Researcher: The target is a bacterial antibiotic biosynthesis monooxygenase: MLDDSTIVVIRYTALPDRVEEATAALAELIAIVVREEEDCIGITMHAALDDPAQILLWEEWTSREAYQGPHMQTPHLRAFIDRAAERFAGPPEITFWARTAEAMPE

The starting minibinder is: QNPEKNKLSPEEKEEAKKDLLEILKTAKTGAEFSKLLKKVEKKFGGKGYDLFQQLDVMKDEFKEMSEEEFEEILDELLNQ

A model of the two together, with the target as the first chain:
């Protein structure tokens, strides 16, 4: 394990007729998360090249517990979830990973 | 859109609770829990999004819980 941070990989499926709205709502959410939650180190958001309704988040957190506990109870995540069924086909698929190597250009 | 149409009815809550307690008894890993959870989610057509997301987040912890502890968590989540 390279460090103690936790990588959270999240897959959303937007409803076919709500892709732009779902994408915008997620972009707004992750900006708030990164700005307001000290335990969120960073988030990148991606759309599948052959299906823009398939959205991938790559997130780095100080710990899995920070994601599972305090993050899940924040007002901004609660507000997002309250309307999520109107935008997404179902809850996201969430998996937790340890970073074991990193290679960066000089 | 009406948020109430995306919530489980009282009858659906009882049915979901029974299904979720069965998952606890049969799943041997977090990955298996998540797979079985997806089947229950589909049964209710996208209703109960918050409940299912919170349970999926905890998928690797359910084996450290008693059935009584899991049922208490379910009752709390179903009453949100």

Modeller: All structures and binding effects here are computed predictions, presumably reasonable guesses but not measurements.

Researcher: Suppose I introduce Q53Y in the first round. What happens to binding?

Modeller: Predicted binding increases, so this becomes the working design. On binder helix 3, Gln53 rests against only the target's Pro92, while tyrosine also reaches Met72, Ile81, Pro91 and Ile94. Its aromatic ring probably covers this nonpolar patch better than a polar amide does.

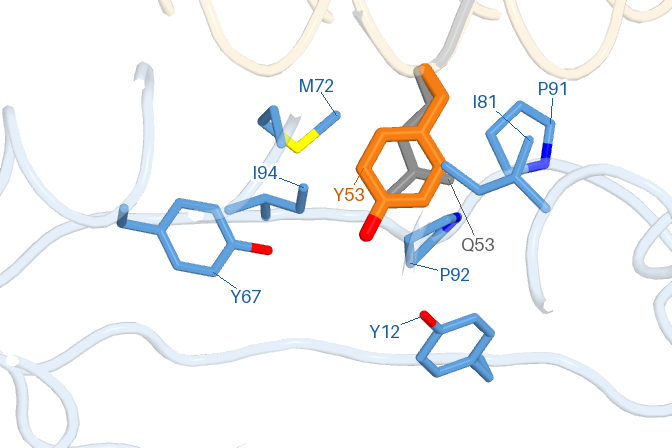
Q53Y, with the old side chain gray, the new one orange and target residues blue, including Met72, Ile81 and Pro92. These views use one predicted model apiece and draw its polar contacts as dashes; a bond that most other predictions lack is treated as absent in the text.

Researcher: In which direction does D50E push binding?

Modeller: Downward, in the prediction, so Asp50 stays. This helix 3 residue forms a salt bridge with the target's Arg78 and lies against Ile81. Glutamate keeps the charge, so its extra length may be the trouble, but the variant has no reliable placement to inspect.

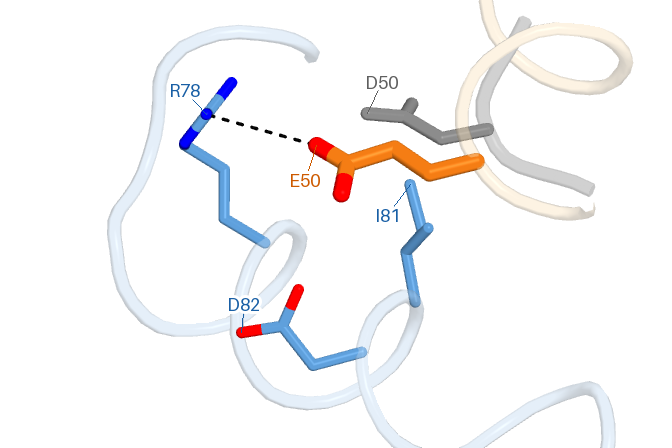
D50E beside target residues Arg78, Ile81 and Asp82.

Researcher: Would Q1N/D50N/K59S bind more weakly than the working design, or more strongly?

Modeller: Much more weakly, by prediction, and it is dropped. Beforehand, binder Gln1 touches target Glu86, binder Asp50 pairs with target Arg78, and binder Lys59 hydrogen-bonds to the target's Ile94 backbone. Afterwards the binding mode is uncertain. Removing both charges plausibly hurts, but no single mutation can be blamed.

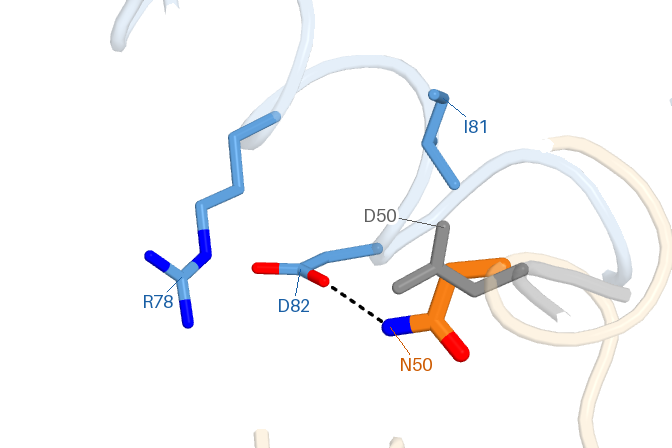
D50N with the target's Arg78, Ile81 and Asp82.

Researcher: What happens if I introduce Y49N?

Modeller: Predicted binding falls sharply, so Tyr49 stays. From helix 3, its ring spreads over the target's Ile81, Ala84, Ala85, Gly90 and Pro91. Asparagine is probably too small and polar to cover that surface, and no convincing complex emerges.

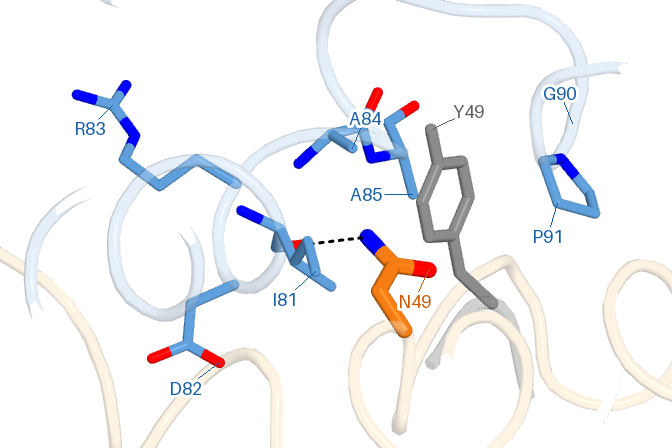
Y49N among target residues including Ile81, Ala84, Ala85 and Pro91.

Researcher: Which way does Q1N/L8M/Y53H push binding?

Modeller: Nowhere much, as modelled, so the working design stands. His53 keeps the target's Met72, Ile81 and Pro92 but gives up Pro91 and Ile94, suggesting that a smaller ring can serve. Binder Asn1 only grazes target Glu86, and position 8 has no lasting contact either way.

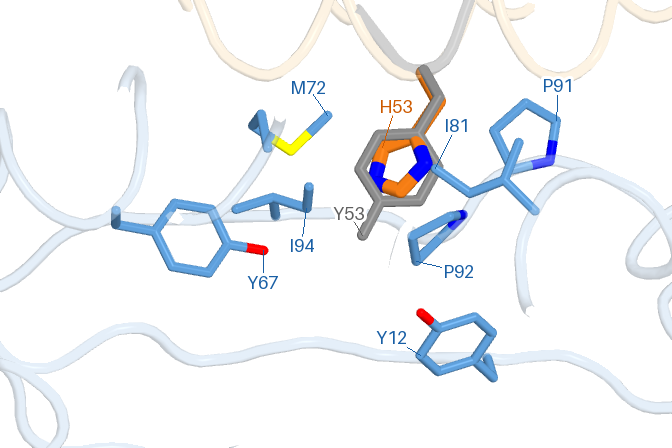
Y53H with target residues including Met72, Ile81 and Pro92.

Researcher: Would K59E bind more weakly or more strongly?

Modeller: Far more weakly, the prediction says, so Lys59 remains. Its amine donates a hydrogen bond from helix 3 to the target's Ile94 backbone. Glutamate's side chain cannot do that, which may explain why the variant finds no dependable position.

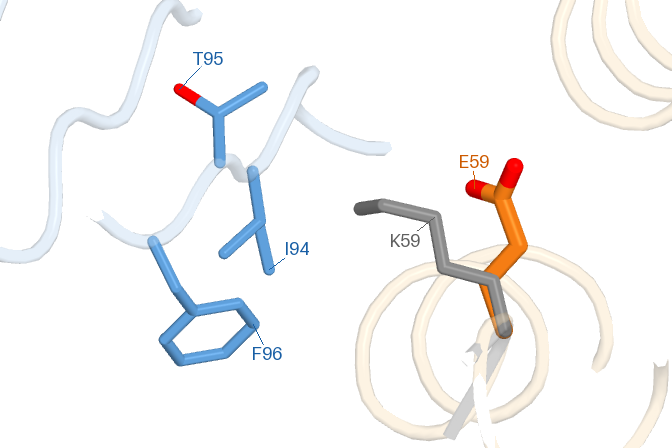
K59E near the target's Ile94, Thr95 and Phe96.

Researcher: Say I introduce M58D. What happens?

Modeller: Computed binding decreases, and Met58 is retained. It leans from helix 3 onto the target's Gln68, which the shorter, charged aspartate hardly reaches. New contacts elsewhere, including binder Phe52 on target Pro91, apparently don't compensate.

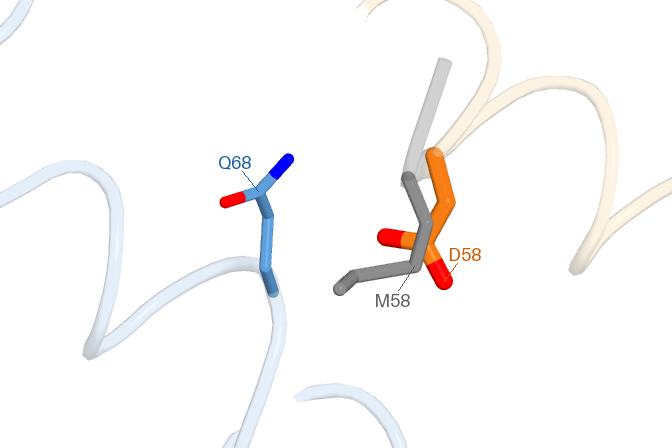
M58D beside the target's Gln68.

Researcher: In which direction does D56M move binding?

Modeller: Upward, as predicted, and it joins the working design. Asp56, on helix 3, only brushes the target's Pro92 and Ile94, whereas methionine settles against Pro91. A nonpolar chain probably suits this surface better. The binder's Ser34 also gains a hydrogen bond, and its Lys38 a salt bridge, to target Glu93, though some packing elsewhere is lost.

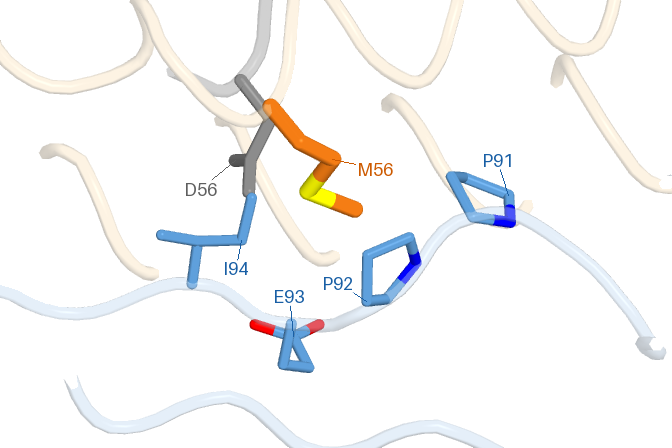
D56M with target residues Pro91, Pro92, Glu93 and Ile94.

Researcher: Is Q54D weaker or stronger than that design?

Modeller: Probably neither; predicted binding is roughly equal, so Gln54 stays. It sits on helix 3, just skimming the target's Met72 and Arg78. Asp54 forms a salt bridge with Arg78, but binder Asp50 loses its own, so the two effects seem to cancel.

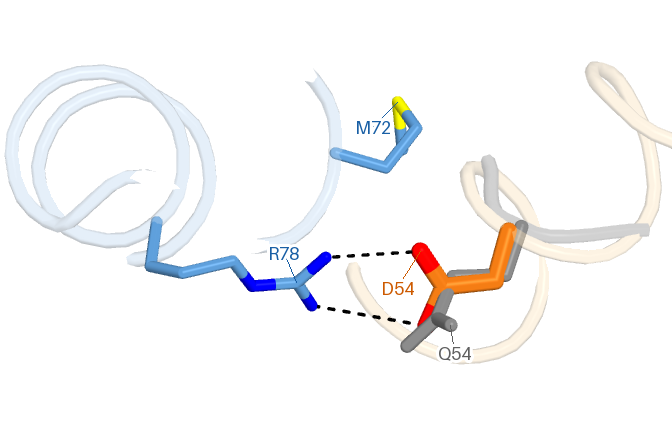
Q54D near the target's Met72 and Arg78.

Researcher: What happens to binding with E41Q?

Modeller: It is predicted to decrease, so Glu41 is kept. Both side chains reach from helix 2 to the target's Pro91. Binder Lys38 stops packing against target Glu93, but the contacts offer no clear explanation.

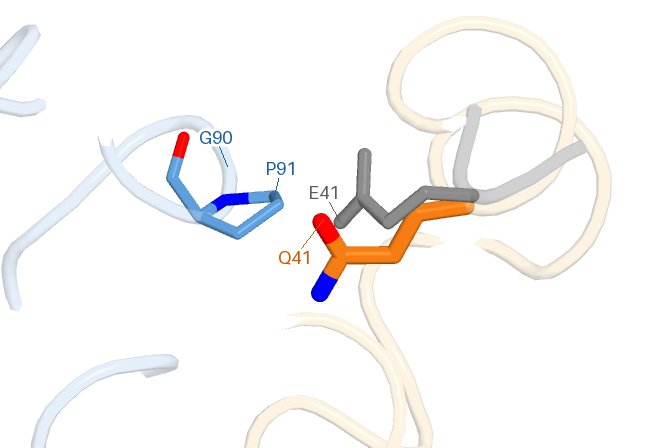
E41Q beside target residues Gly90 and Pro91.

Researcher: Which way does N6Y/T29N/K38L push it?

Modeller: Upward in the model, and all three carry forward. In a binder loop, Tyr6 lies against the target's Ala85 and Glu86, where Asn6 makes only glancing contact. On helix 2, Leu38 gives up lysine's salt bridge to target Glu93 but packs against both Glu93 and Pro91. Position 29 makes no steady contact, and binder Met56 shifts onto target Glu93 and Ile94. Added packing may explain the gain, though the credit cannot be divided.

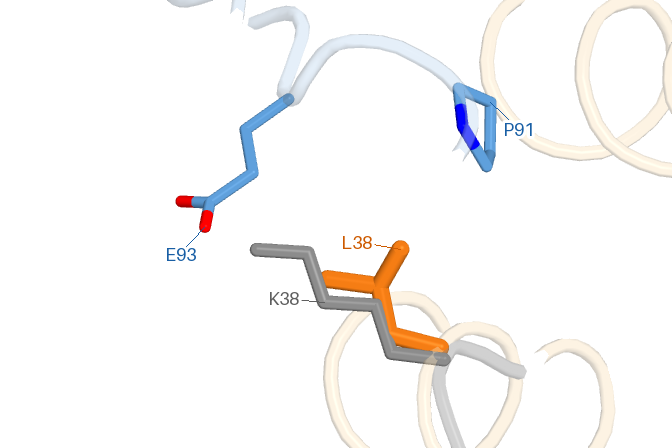
K38L with the target's Pro91 and Glu93.

Researcher: Would Q1N alone weaken binding or strengthen it?

Modeller: Neither is expected, so Gln1 remains. The binder's first residue trades packing against target Glu86 for a backbone hydrogen bond to it, apparently an even exchange.

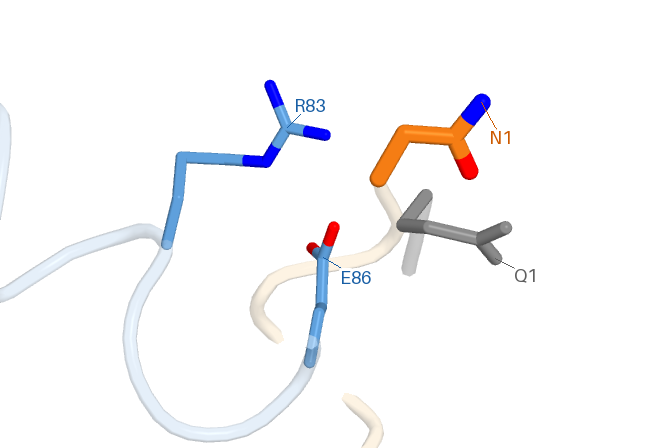
Q1N near target residues Arg83 and Glu86.

Researcher: Suppose this round introduces N2V/I23A/L51M. What happens?

Modeller: Predicted binding increases greatly, making this the working design. Unlike Asn2, Val2 rests steadily against the target's Asp82, and its loop neighbour Pro3 now meets target Arg83. Neither position 23 on helix 1 nor 51 on helix 3 holds a target contact before or after. A better-seated loop could be responsible, but so could changes within the binder.

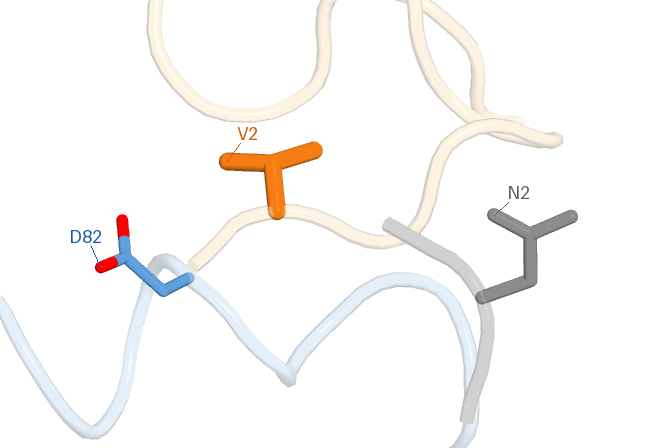
N2V beside the target's Asp82, with the old binder laid onto the new pose.

Researcher: In which direction does Q1N push binding on this background?

Modeller: Nowhere; the prediction stays put, and so does Gln1. Its backbone hydrogen bond to target Arg83 gives way to one from Asn1 to target Asp82, suggesting that either amide will do.

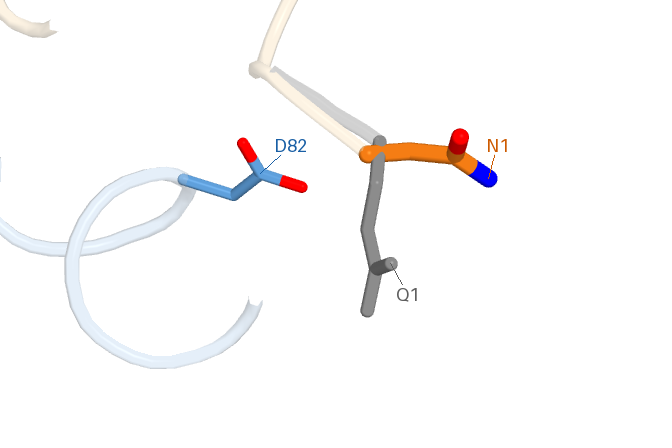
Q1N with the target's Asp82.

Researcher: Would G46W/D50Q/Q54W bind more weakly or more strongly?

Modeller: Much more weakly, as computed, so it is discarded. Binder Gly46, in a loop, scarcely meets target Ala85, and binder Gln54 is similarly marginal. Two tryptophans may crowd the interface, while Gln50 lacks the charge to pair with target Arg78. Without a trustworthy pose, the cause stays open.

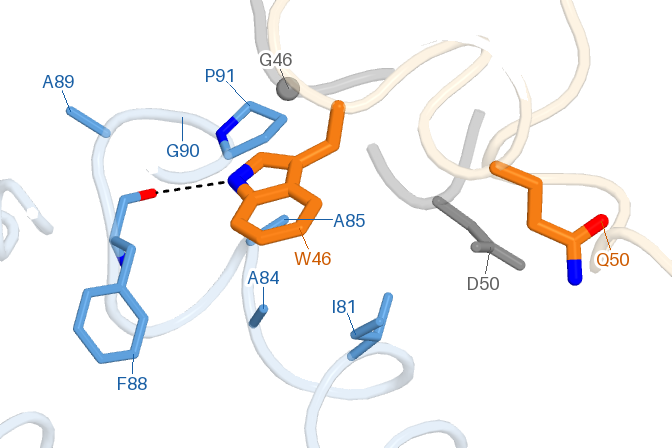
G46W/D50Q with target residues including Ile81, Ala85 and Phe88.

Researcher: What happens if I introduce Y49W/D50S/E61Q?

Modeller: Predicted binding drops steeply, leaving the working design unchanged. Along helix 3, Trp49 keeps tyrosine's packing and adds target Pro92, but loses a hydrogen bond to the target's Gly90 backbone. Ser50 and Gln61 lose the salt bridges to target Arg78 and Arg64 respectively, though Gln61 still bonds to target Gln68. These polar losses probably outweigh the extra packing, with no single mutation isolated.

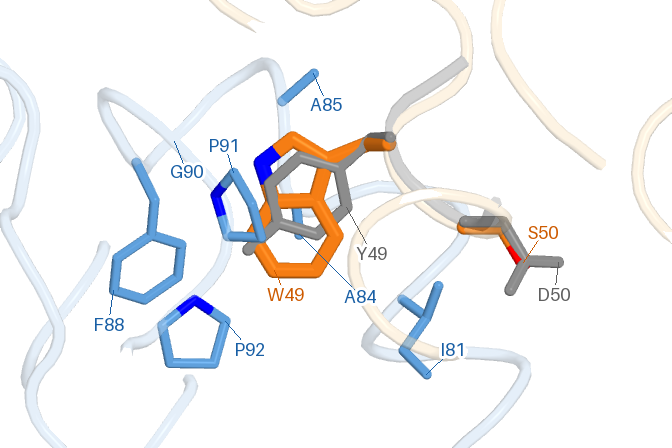
Y49W/D50S with target residues including Ile81, Gly90 and Pro92.

Researcher: Which design is best overall?

Modeller: The one carrying N2V/N6Y/I23A/T29N/K38L/L51M/Q53Y/D56M, predicted to bind far better than the start: QVPEKYKLSPEEKEEAKKDLLEALKTAKNGAEFSKLLLKVEKKFGGKGYDMFYQLMVMKDEFKEMSEEEFEEILDELLNQ

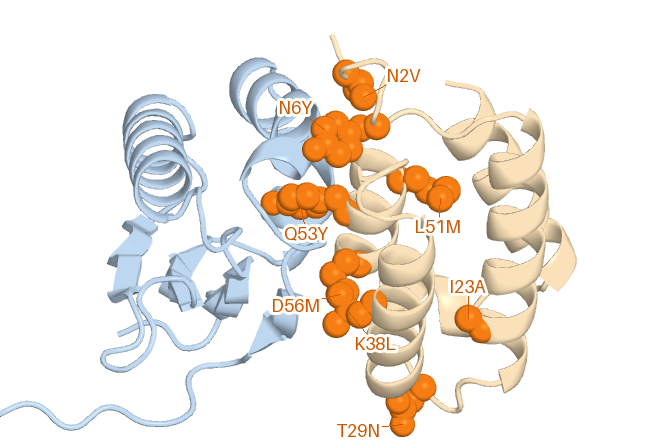
The whole final complex, with the target pale blue, the binder pale orange and side chains that differ from the start as orange spheres.

Researcher: What does this target want from a binder?

Modeller: The predictions favor nonpolar coverage around the target's Met72, Ile81 and Pro91 to Ile94, mainly from binder helix 3: tyrosine at 49, an aromatic ring at 53 and methionine at 56. Binder Val57 and Met58 extend the contact to target Gln68. The binder's Val2, Tyr6 and Leu38 add packing, though each is supported only as part of a combination.

Around that core, they favor keeping the binder's charged residues: Asp50 facing target Arg78, Asp60 and Glu61 facing target Arg64, Lys59 donating to the target's Ile94 backbone, and Glu41 on helix 2. They disfavor a small polar residue at 49, acids at 58 or 59, and replacing Asp50, even with glutamate.